Student: A tyrosine sits on a loop in this site on YbeY, an endoribonuclease from Nitrosomonas. We have a minibinder facing it.

The target is: MSTNKQSDTSSQCELKLAIQFATDSIGVPNEQLFRKWVEAALNKPAEVVIRIVDIQEGEALNHQFRGKDAATNVLTFVYSDDAPLFGDIVLCAPIISGEAKQQGKELAAHYAHLTVHGILHLQGYDHISREDAAIMESLETKIITNLNYPDPYAILVTE

The starting binder is: MAKILEIKEFKKGKRIIFEFEGKNYKILAPKEGKKRLVRLTDYDTGEVLFFITVDMEKDGTVIARYAPKGKTAEDYPKSLIEAILKLIQ

Folding the sequences together gives this model.
């Protein structure tokens, strides 16, 4: 570690994060928010790209990689299975906006949850079994509420 | 035409640093899959330049290219794309 100004001694090799805004959608969080959410969810060194896309690209990617005809909210691409982590996360902005509106969630809170969800996938968490799903969802809730957002899995009280 | 500078293998993918026509690039690519998402980065600046999706069942045909907003992957020479396709084999 050098003492010159290029050296960030505490965290320089822990996270390399790039955010690509490939959407015209309104209300997409800024890069500072995405970085905050990723840092809250990571416990291993990582290199990650988050790409926020419109419906056409989301549909194309979901079809190409999952065989589905519609876009989905988040796609994760994992290149490693332990540290350092390498992965890409694709967020489909129109889908996320629609879900937030339908579920009565603040848009930023929904982005935070899906970002944390994708980062946990990069770290090897999954939700294939009921037991694995419970572990992952519990950790998501802990991270998201520590970020001062509502529990993403709470059933809303009647209003 | 690409000069390999470094290859690091992971369980699910690989990172290749290479020189092409005087510039240093980094690719991150999966090692398996019928379709692969490949990331290209300018190694010297750290800028992510574009992604390509590749159909490995069609001799490594590029399905699509995804660039940052305001840019296009079509700005890059076909010879660079061909070099990437050879490297991910």
């Amino acid at each position: 570690m050098s003492t010159n100004k290029q050296s960030d001694t505490s965290s320089q090799c822990e996270l390399k994060l790039a955010i690509q805004f490939a959407t015209d959608s309104i209300g997409v969080p800024n890069e500072q928010l995405f970085r905050k959410w990723v840092e809250a969810a990571l416990n291993k060194p990582a290199e990650v790209v988050i790409r926020i896309v419109d419906i056409q690209e989301g549909e194309a990617l979901n079809h190409q990689f999952r065989g589905k005809d519609a876009a989905t909210n988040v796609l994760t691409f994992v290149y490693s299975d332990d540290a350092p982590l390498f992965g890409d996360i694709v967020l489909c902005a129109p889908i996320i906006s629609g879900e937030a509106k339908q579920q009565g969630k603040e848009l930023a809170a929904h982005y935070a949850h899906l970002t944390v969800h994708g980062i946990l996938h990069l770290q090897g968490y999954d939700h294939i079994s009921r037991e694995d799903a419970a572990i992952m969802e519990s950790l998501e809730t802990k991270i998201i509420t520590n970020l001062n957002y509502p529990d993403p899995y709470a059933i809303l009280v009647t209003e | 035409m690409a000069k390999i500078l470094e290859i690091k293998e992971f369980k699910k993918g690989k990172r290749i640093i290479f020189e092409f026509e005087g510039k240093n690039y980094k690719i991150l690519a999966p090692k398996e899959g019928k379709k692969r998402l490949v990331r290209l980065t300018d190694y010297d600046t750290g800028e992510v330049l574009f992604f390509i999706t590749v159909d490995m069942e069609k001799d490594g045909t590029v399905i699509a290219r995804y660039a940052p907003k305001g840019k296009t992957a079509e700005d890059y020479p076909k010879s660079l794309i061909e070099a990437i396709l050879k490297l991910i084999q």

What surrounds that tyrosine?

Tutor: Besides Y79, the target offers aromatic F65, F77 and F86, and charged E47, R51 and D88. Every structure and outcome here is computed, not measured.

Student: Each mutant is compared with the incumbent, the best design so far. What about K35H, I63R, A64L and K69Q?

Tutor: They bring a large predicted loss. Binder H35, on strand 4, keeps the old packing, but loop residue Q69 gives up the salt bridge to target D24. On binder strand 6, R63 and L64 find no steady partner, and Y66 loses contacts. No single substitution can be blamed.

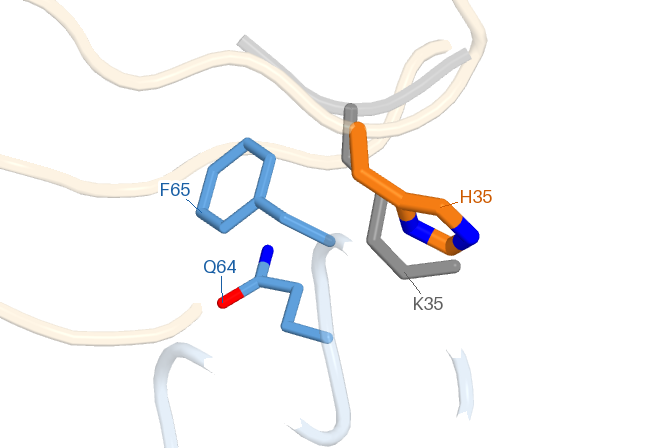
K35H beside target Q64 and F65, with the old side chain gray, the new one orange and target residues blue. Dashes in these pictures mark polar contacts in a single prediction; the discussion ignores those that don't recur across predictions.

Student: And R15Q, P30E, R39P and F51M?

Tutor: That mutant is far inferior by the score, and no reliable bound arrangement emerges. Binder R39 had paired with target E47 and D88, while F51 lay against target V49, R51 and D88. Proline at 39 removes the charge and may also distort strand 4.

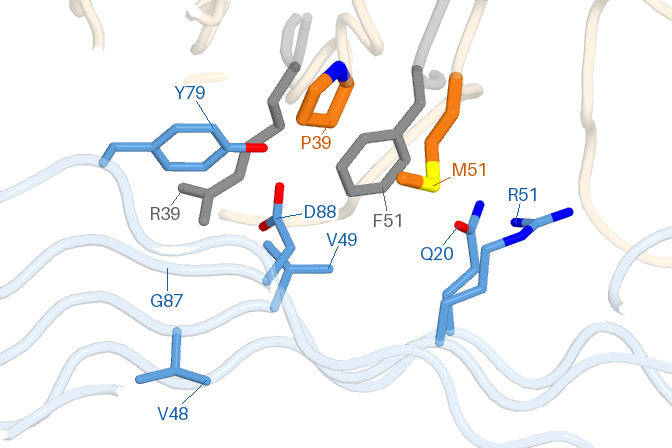
R39P and F51M near target V49, R51 and D88.

Student: What does P30A do alone?

Tutor: It is predicted to stabilize the complex and becomes the incumbent. Alanine touches target Y79 as proline did, while binder F10 gains packing on Y79 and D81, and some other contacts lapse. Restoring a backbone NH may let strand 3 settle better.

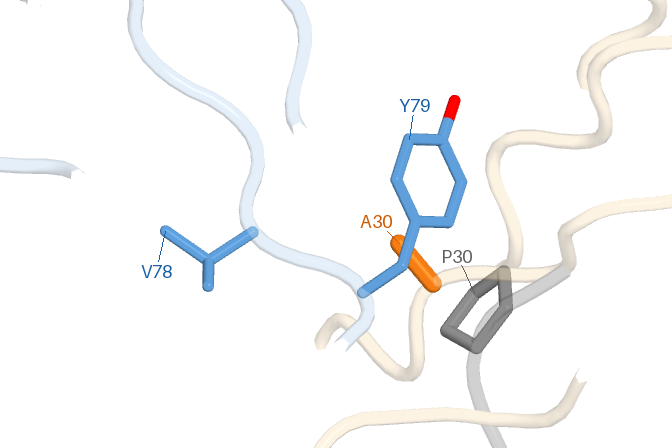
P30A beside target V78 and Y79.

Student: How about K11R, K12R, F51Y and Y66E?

Tutor: They underperform badly in silico. The binder's loop arginines keep their backbone hydrogen bonds to target D81. On strand 5, Y51 hydrogen-bonds to target D88 but leaves V49, and binder E66 abandons the target helix at E57, L61 and Q64. Lost nonpolar packing may be the cost.

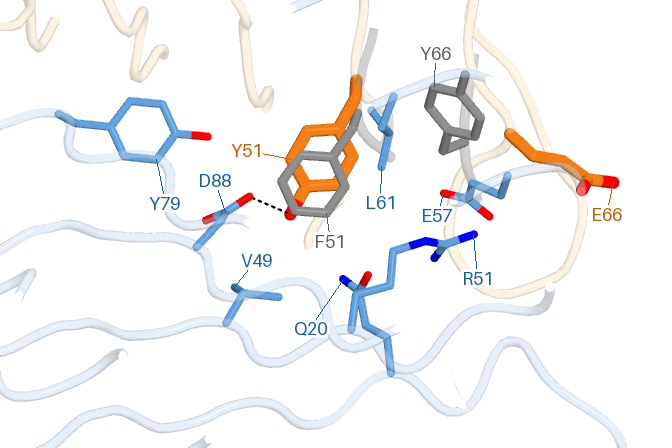
F51Y and Y66E with target V49, E57, L61 and D88.

Student: And L28V, L37Y, F51A and I63F?

Tutor: Together they are predicted to destabilize the complex greatly. Binder V28 and F63 keep their partners, and Y37 adds packing on target Y79. But A51 is too short for target V49 and only grazes D88, so the missing ring is a likely suspect.

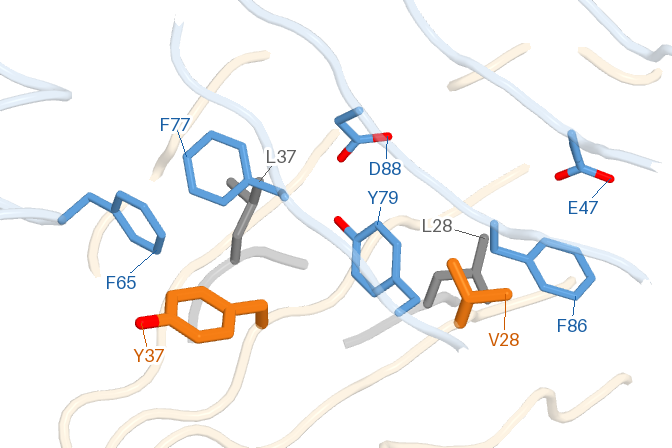
L37Y and L28V among target F65, F77, Y79 and F86.

Student: What happens with K12Q, A30S, Y66A and P68N?

Tutor: A predicted loss. Binder S30 still meets target Y79, Q12 shifts its hydrogen bond from target D81 to S80, and N68 gains one to target Q20. However, binder A66 and T53 largely let go of the target helix, which may outweigh that new bond.

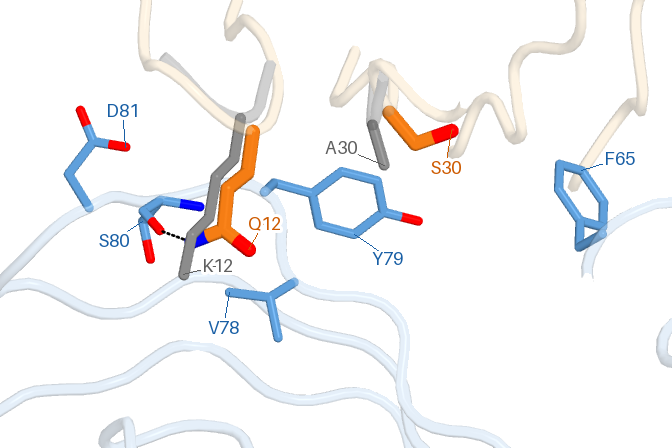
K12Q and A30S near target V78, Y79, S80 and D81.

Student: What about just I63L?

Tutor: It is level by the score, so the incumbent stays. Either of these similar side chains rests against target Q64.

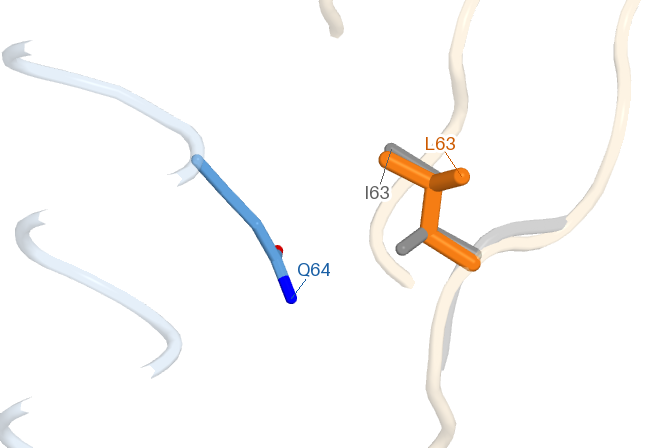
I63L beside target Q64.

Student: And K26R, K35A, L37W and I63L?

Tutor: This mutant outperforms the incumbent in silico, and all four substitutions carry forward. Binder R26, on strand 3, keeps the salt bridge to target E47, and A35 retains target F65 but not Q64. On strand 4, L37 touched target F65 and F77; W37 also reaches L61, Y79 and V90, with hydrogen bonds to Y79 and D88. A broad ring bearing an NH suits that partly polar pocket, though this mutant cannot isolate its contribution.

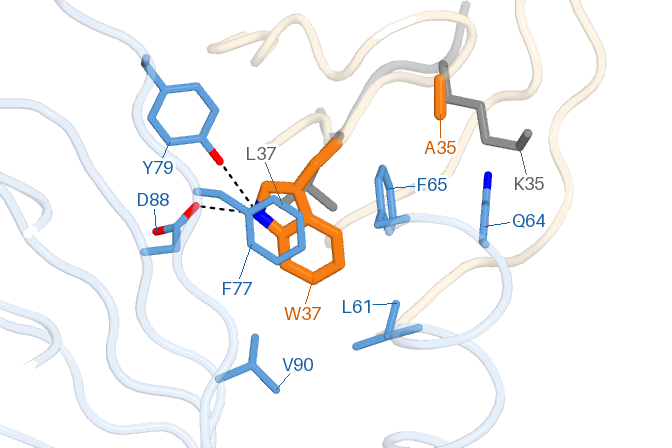
L37W and K35A among target L61, F65, F77, Y79, D88 and V90.

Student: How do F10M, F51W, Y66K and P68A fare?

Tutor: They are far inferior by the score. Binder W51 adds contact with target Q20 and a hydrogen bond to D88, and A68 still touches Q20. But binder M10, on strand 1, loses target D81, and K66 loses target L61. The added contacts apparently do not compensate.

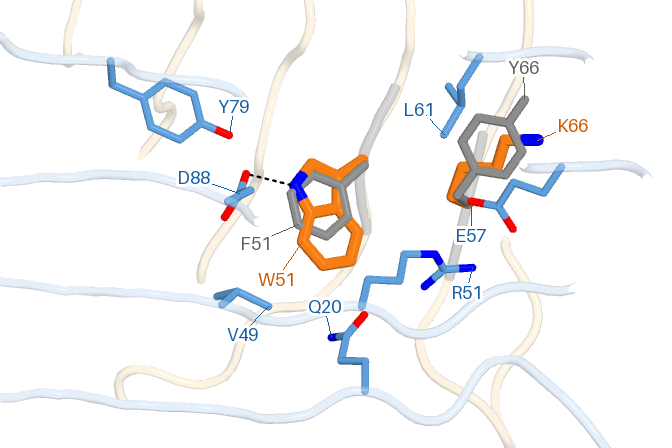
F51W and Y66K with target Q20, V49, E57, L61 and D88.

Student: What about R39T by itself?

Tutor: It is predicted to destabilize the complex severely. Threonine hydrogen-bonds to target Y79 and D88, but the salt bridges to E47 and D88 vanish, along with the V49 packing and the bond to the G87 backbone. This acidic spot seems to need a long, positive side chain.

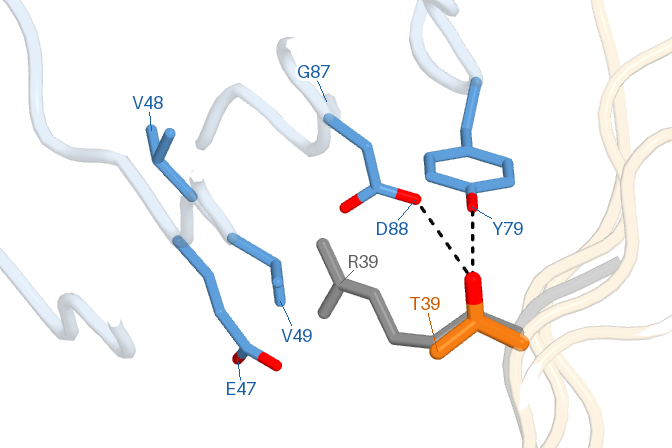
R39T with target E47, V49, Y79, G87 and D88.

Student: And E32L, F51W, A67T and P68V?

Tutor: They underperform in silico. Binder T67 and V68 keep their loop contacts, while L32 loses the salt bridge to target R66. Binder W51 hydrogen-bonds to target Y79 and D88, but W37 slips off target V90. Perhaps the two tryptophans crowd each other.

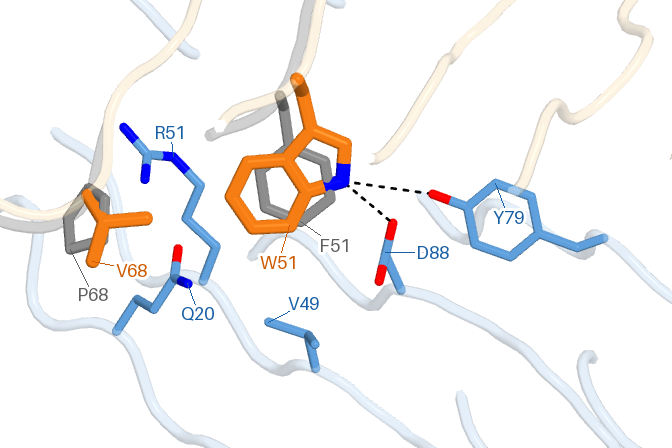
F51W and P68V near target Q20, V49, R51, Y79 and D88.

Student: What of F10Y, V54I, Y66E and K69R?

Tutor: The result is a predicted loss. Binder Y10 and I54 change little, and R69 adds contacts with target A22 and T23. Binder E66 trades packing on target E57 and L61 for a backbone bond to R51. Besides lacking a ring, it may be repelled by E57.

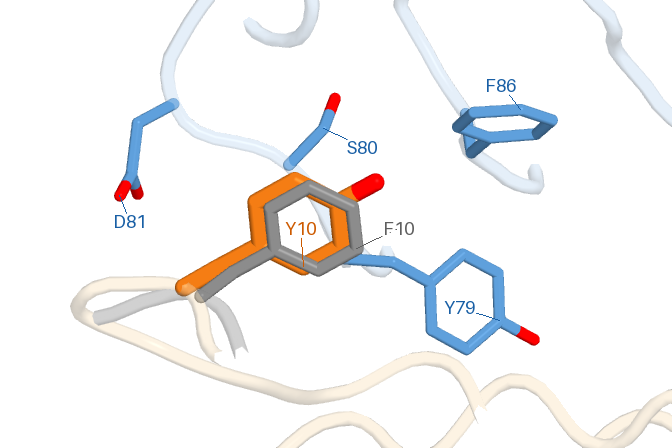
F10Y beside target Y79, S80 and D81.

Student: What does E32L do on its own?

Tutor: It ties in silico and is not kept. From strand 3, leucine still packs on target F65 and F77, so the salt bridge to R66 looks dispensable.

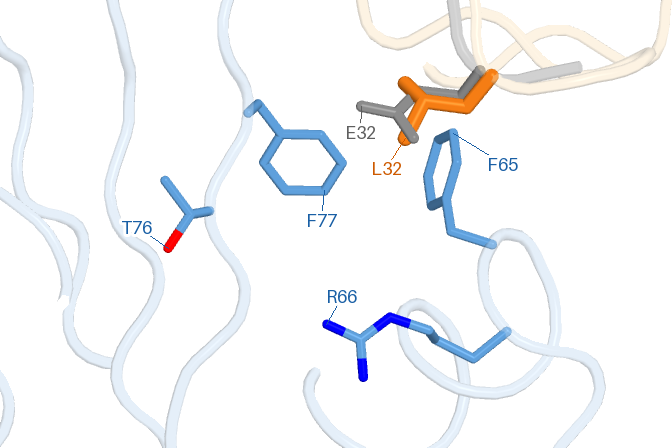
E32L with target F65, R66 and F77.

Student: And V54Q?

Tutor: No real change is predicted, so the incumbent stands. This strand 5 valine only brushed target Q64, and glutamine finds no lasting partner. Small shifts elsewhere seem to cancel.

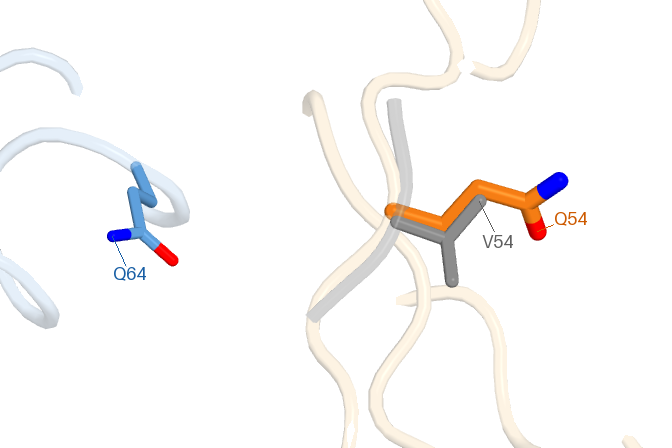
V54Q near target Q64.

Student: How about F10N, L28M, E32I and A35F?

Tutor: They come out even by the score and are not adopted. Binder N10 loses target Y79 and S80, and I32 loses target R66. Binder M28 keeps its packing, while F35 adds target Q64. These positions may be tolerant, or their effects may offset.

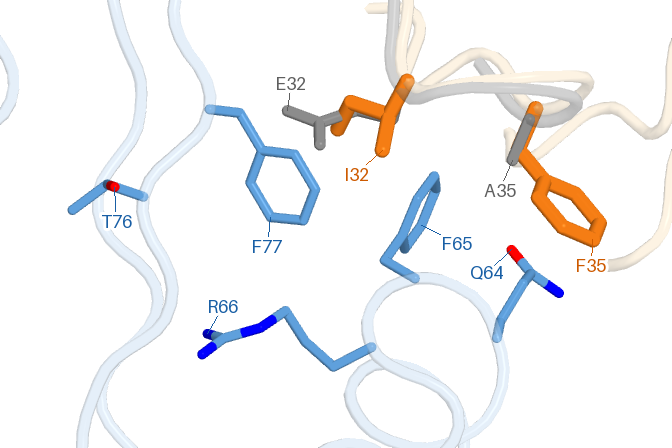
E32I and A35F with target Q64, F65, R66 and F77.

Student: And W37F?

Tutor: It is inferior by the score. Phenylalanine still packs on target L61, F65 and F77, but misses Y79 and V90, and its side chain cannot make the hydrogen bonds to Y79 and D88. This single substitution suggests that tryptophan's reach, its NH, or both matter.

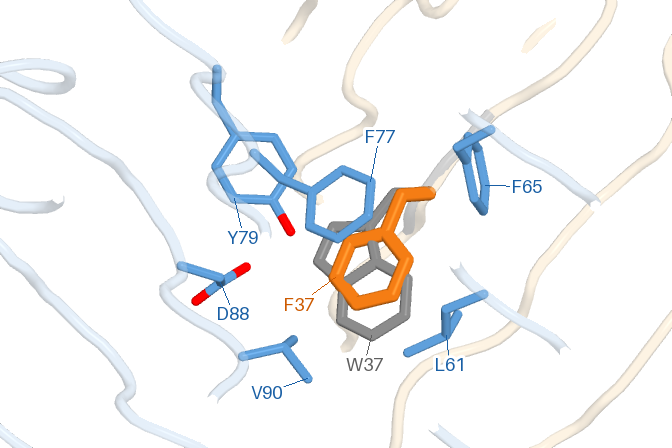
W37F among target L61, F65, F77, Y79, D88 and V90.

Student: Which design is best overall?

Tutor: The one carrying K26R, P30A, K35A, L37W and I63L, which outperforms the start in silico and has a confidently modelled interface.

Its sequence is: MAKILEIKEFKKGKRIIFEFEGKNYRILAAKEGKARWVRLTDYDTGEVLFFITVDMEKDGTVLARYAPKGKTAEDYPKSLIEAILKLIQ

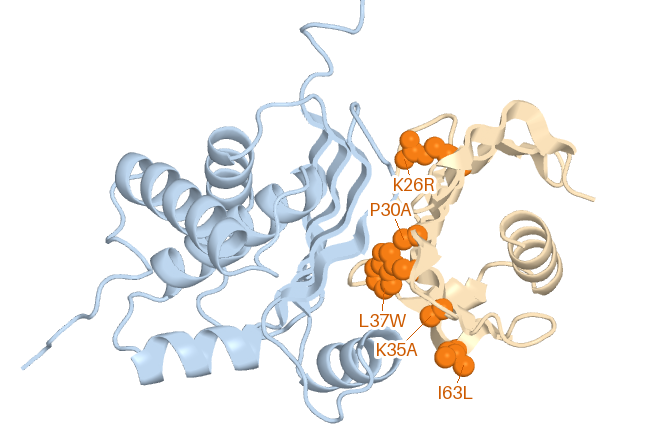
The whole final complex, target pale blue and binder pale orange, with side chains changed from the start as orange spheres.

Student: So what does this target want from a binder?

Tutor: The predictions favor arginine at binder 39, bridging target E47 and D88, and tryptophan at 37, filling the pocket lined by target L61, F65, F77, Y79 and V90. They prefer alanine to proline at binder 30, beside target Y79. Single substitutions support all three choices.

They also lean toward phenylalanine at binder 51, over target V49, and tyrosine at 66, against target E57 and L61. Every mutant altering either fared worse, though always with other changes present. Binder positions 32, 54 and 63 tolerate the single substitutions tried. Avoid a short, neutral residue at 39 or a smaller ring at 37, and be wary of trading aromatic packing for extra hydrogen bonds.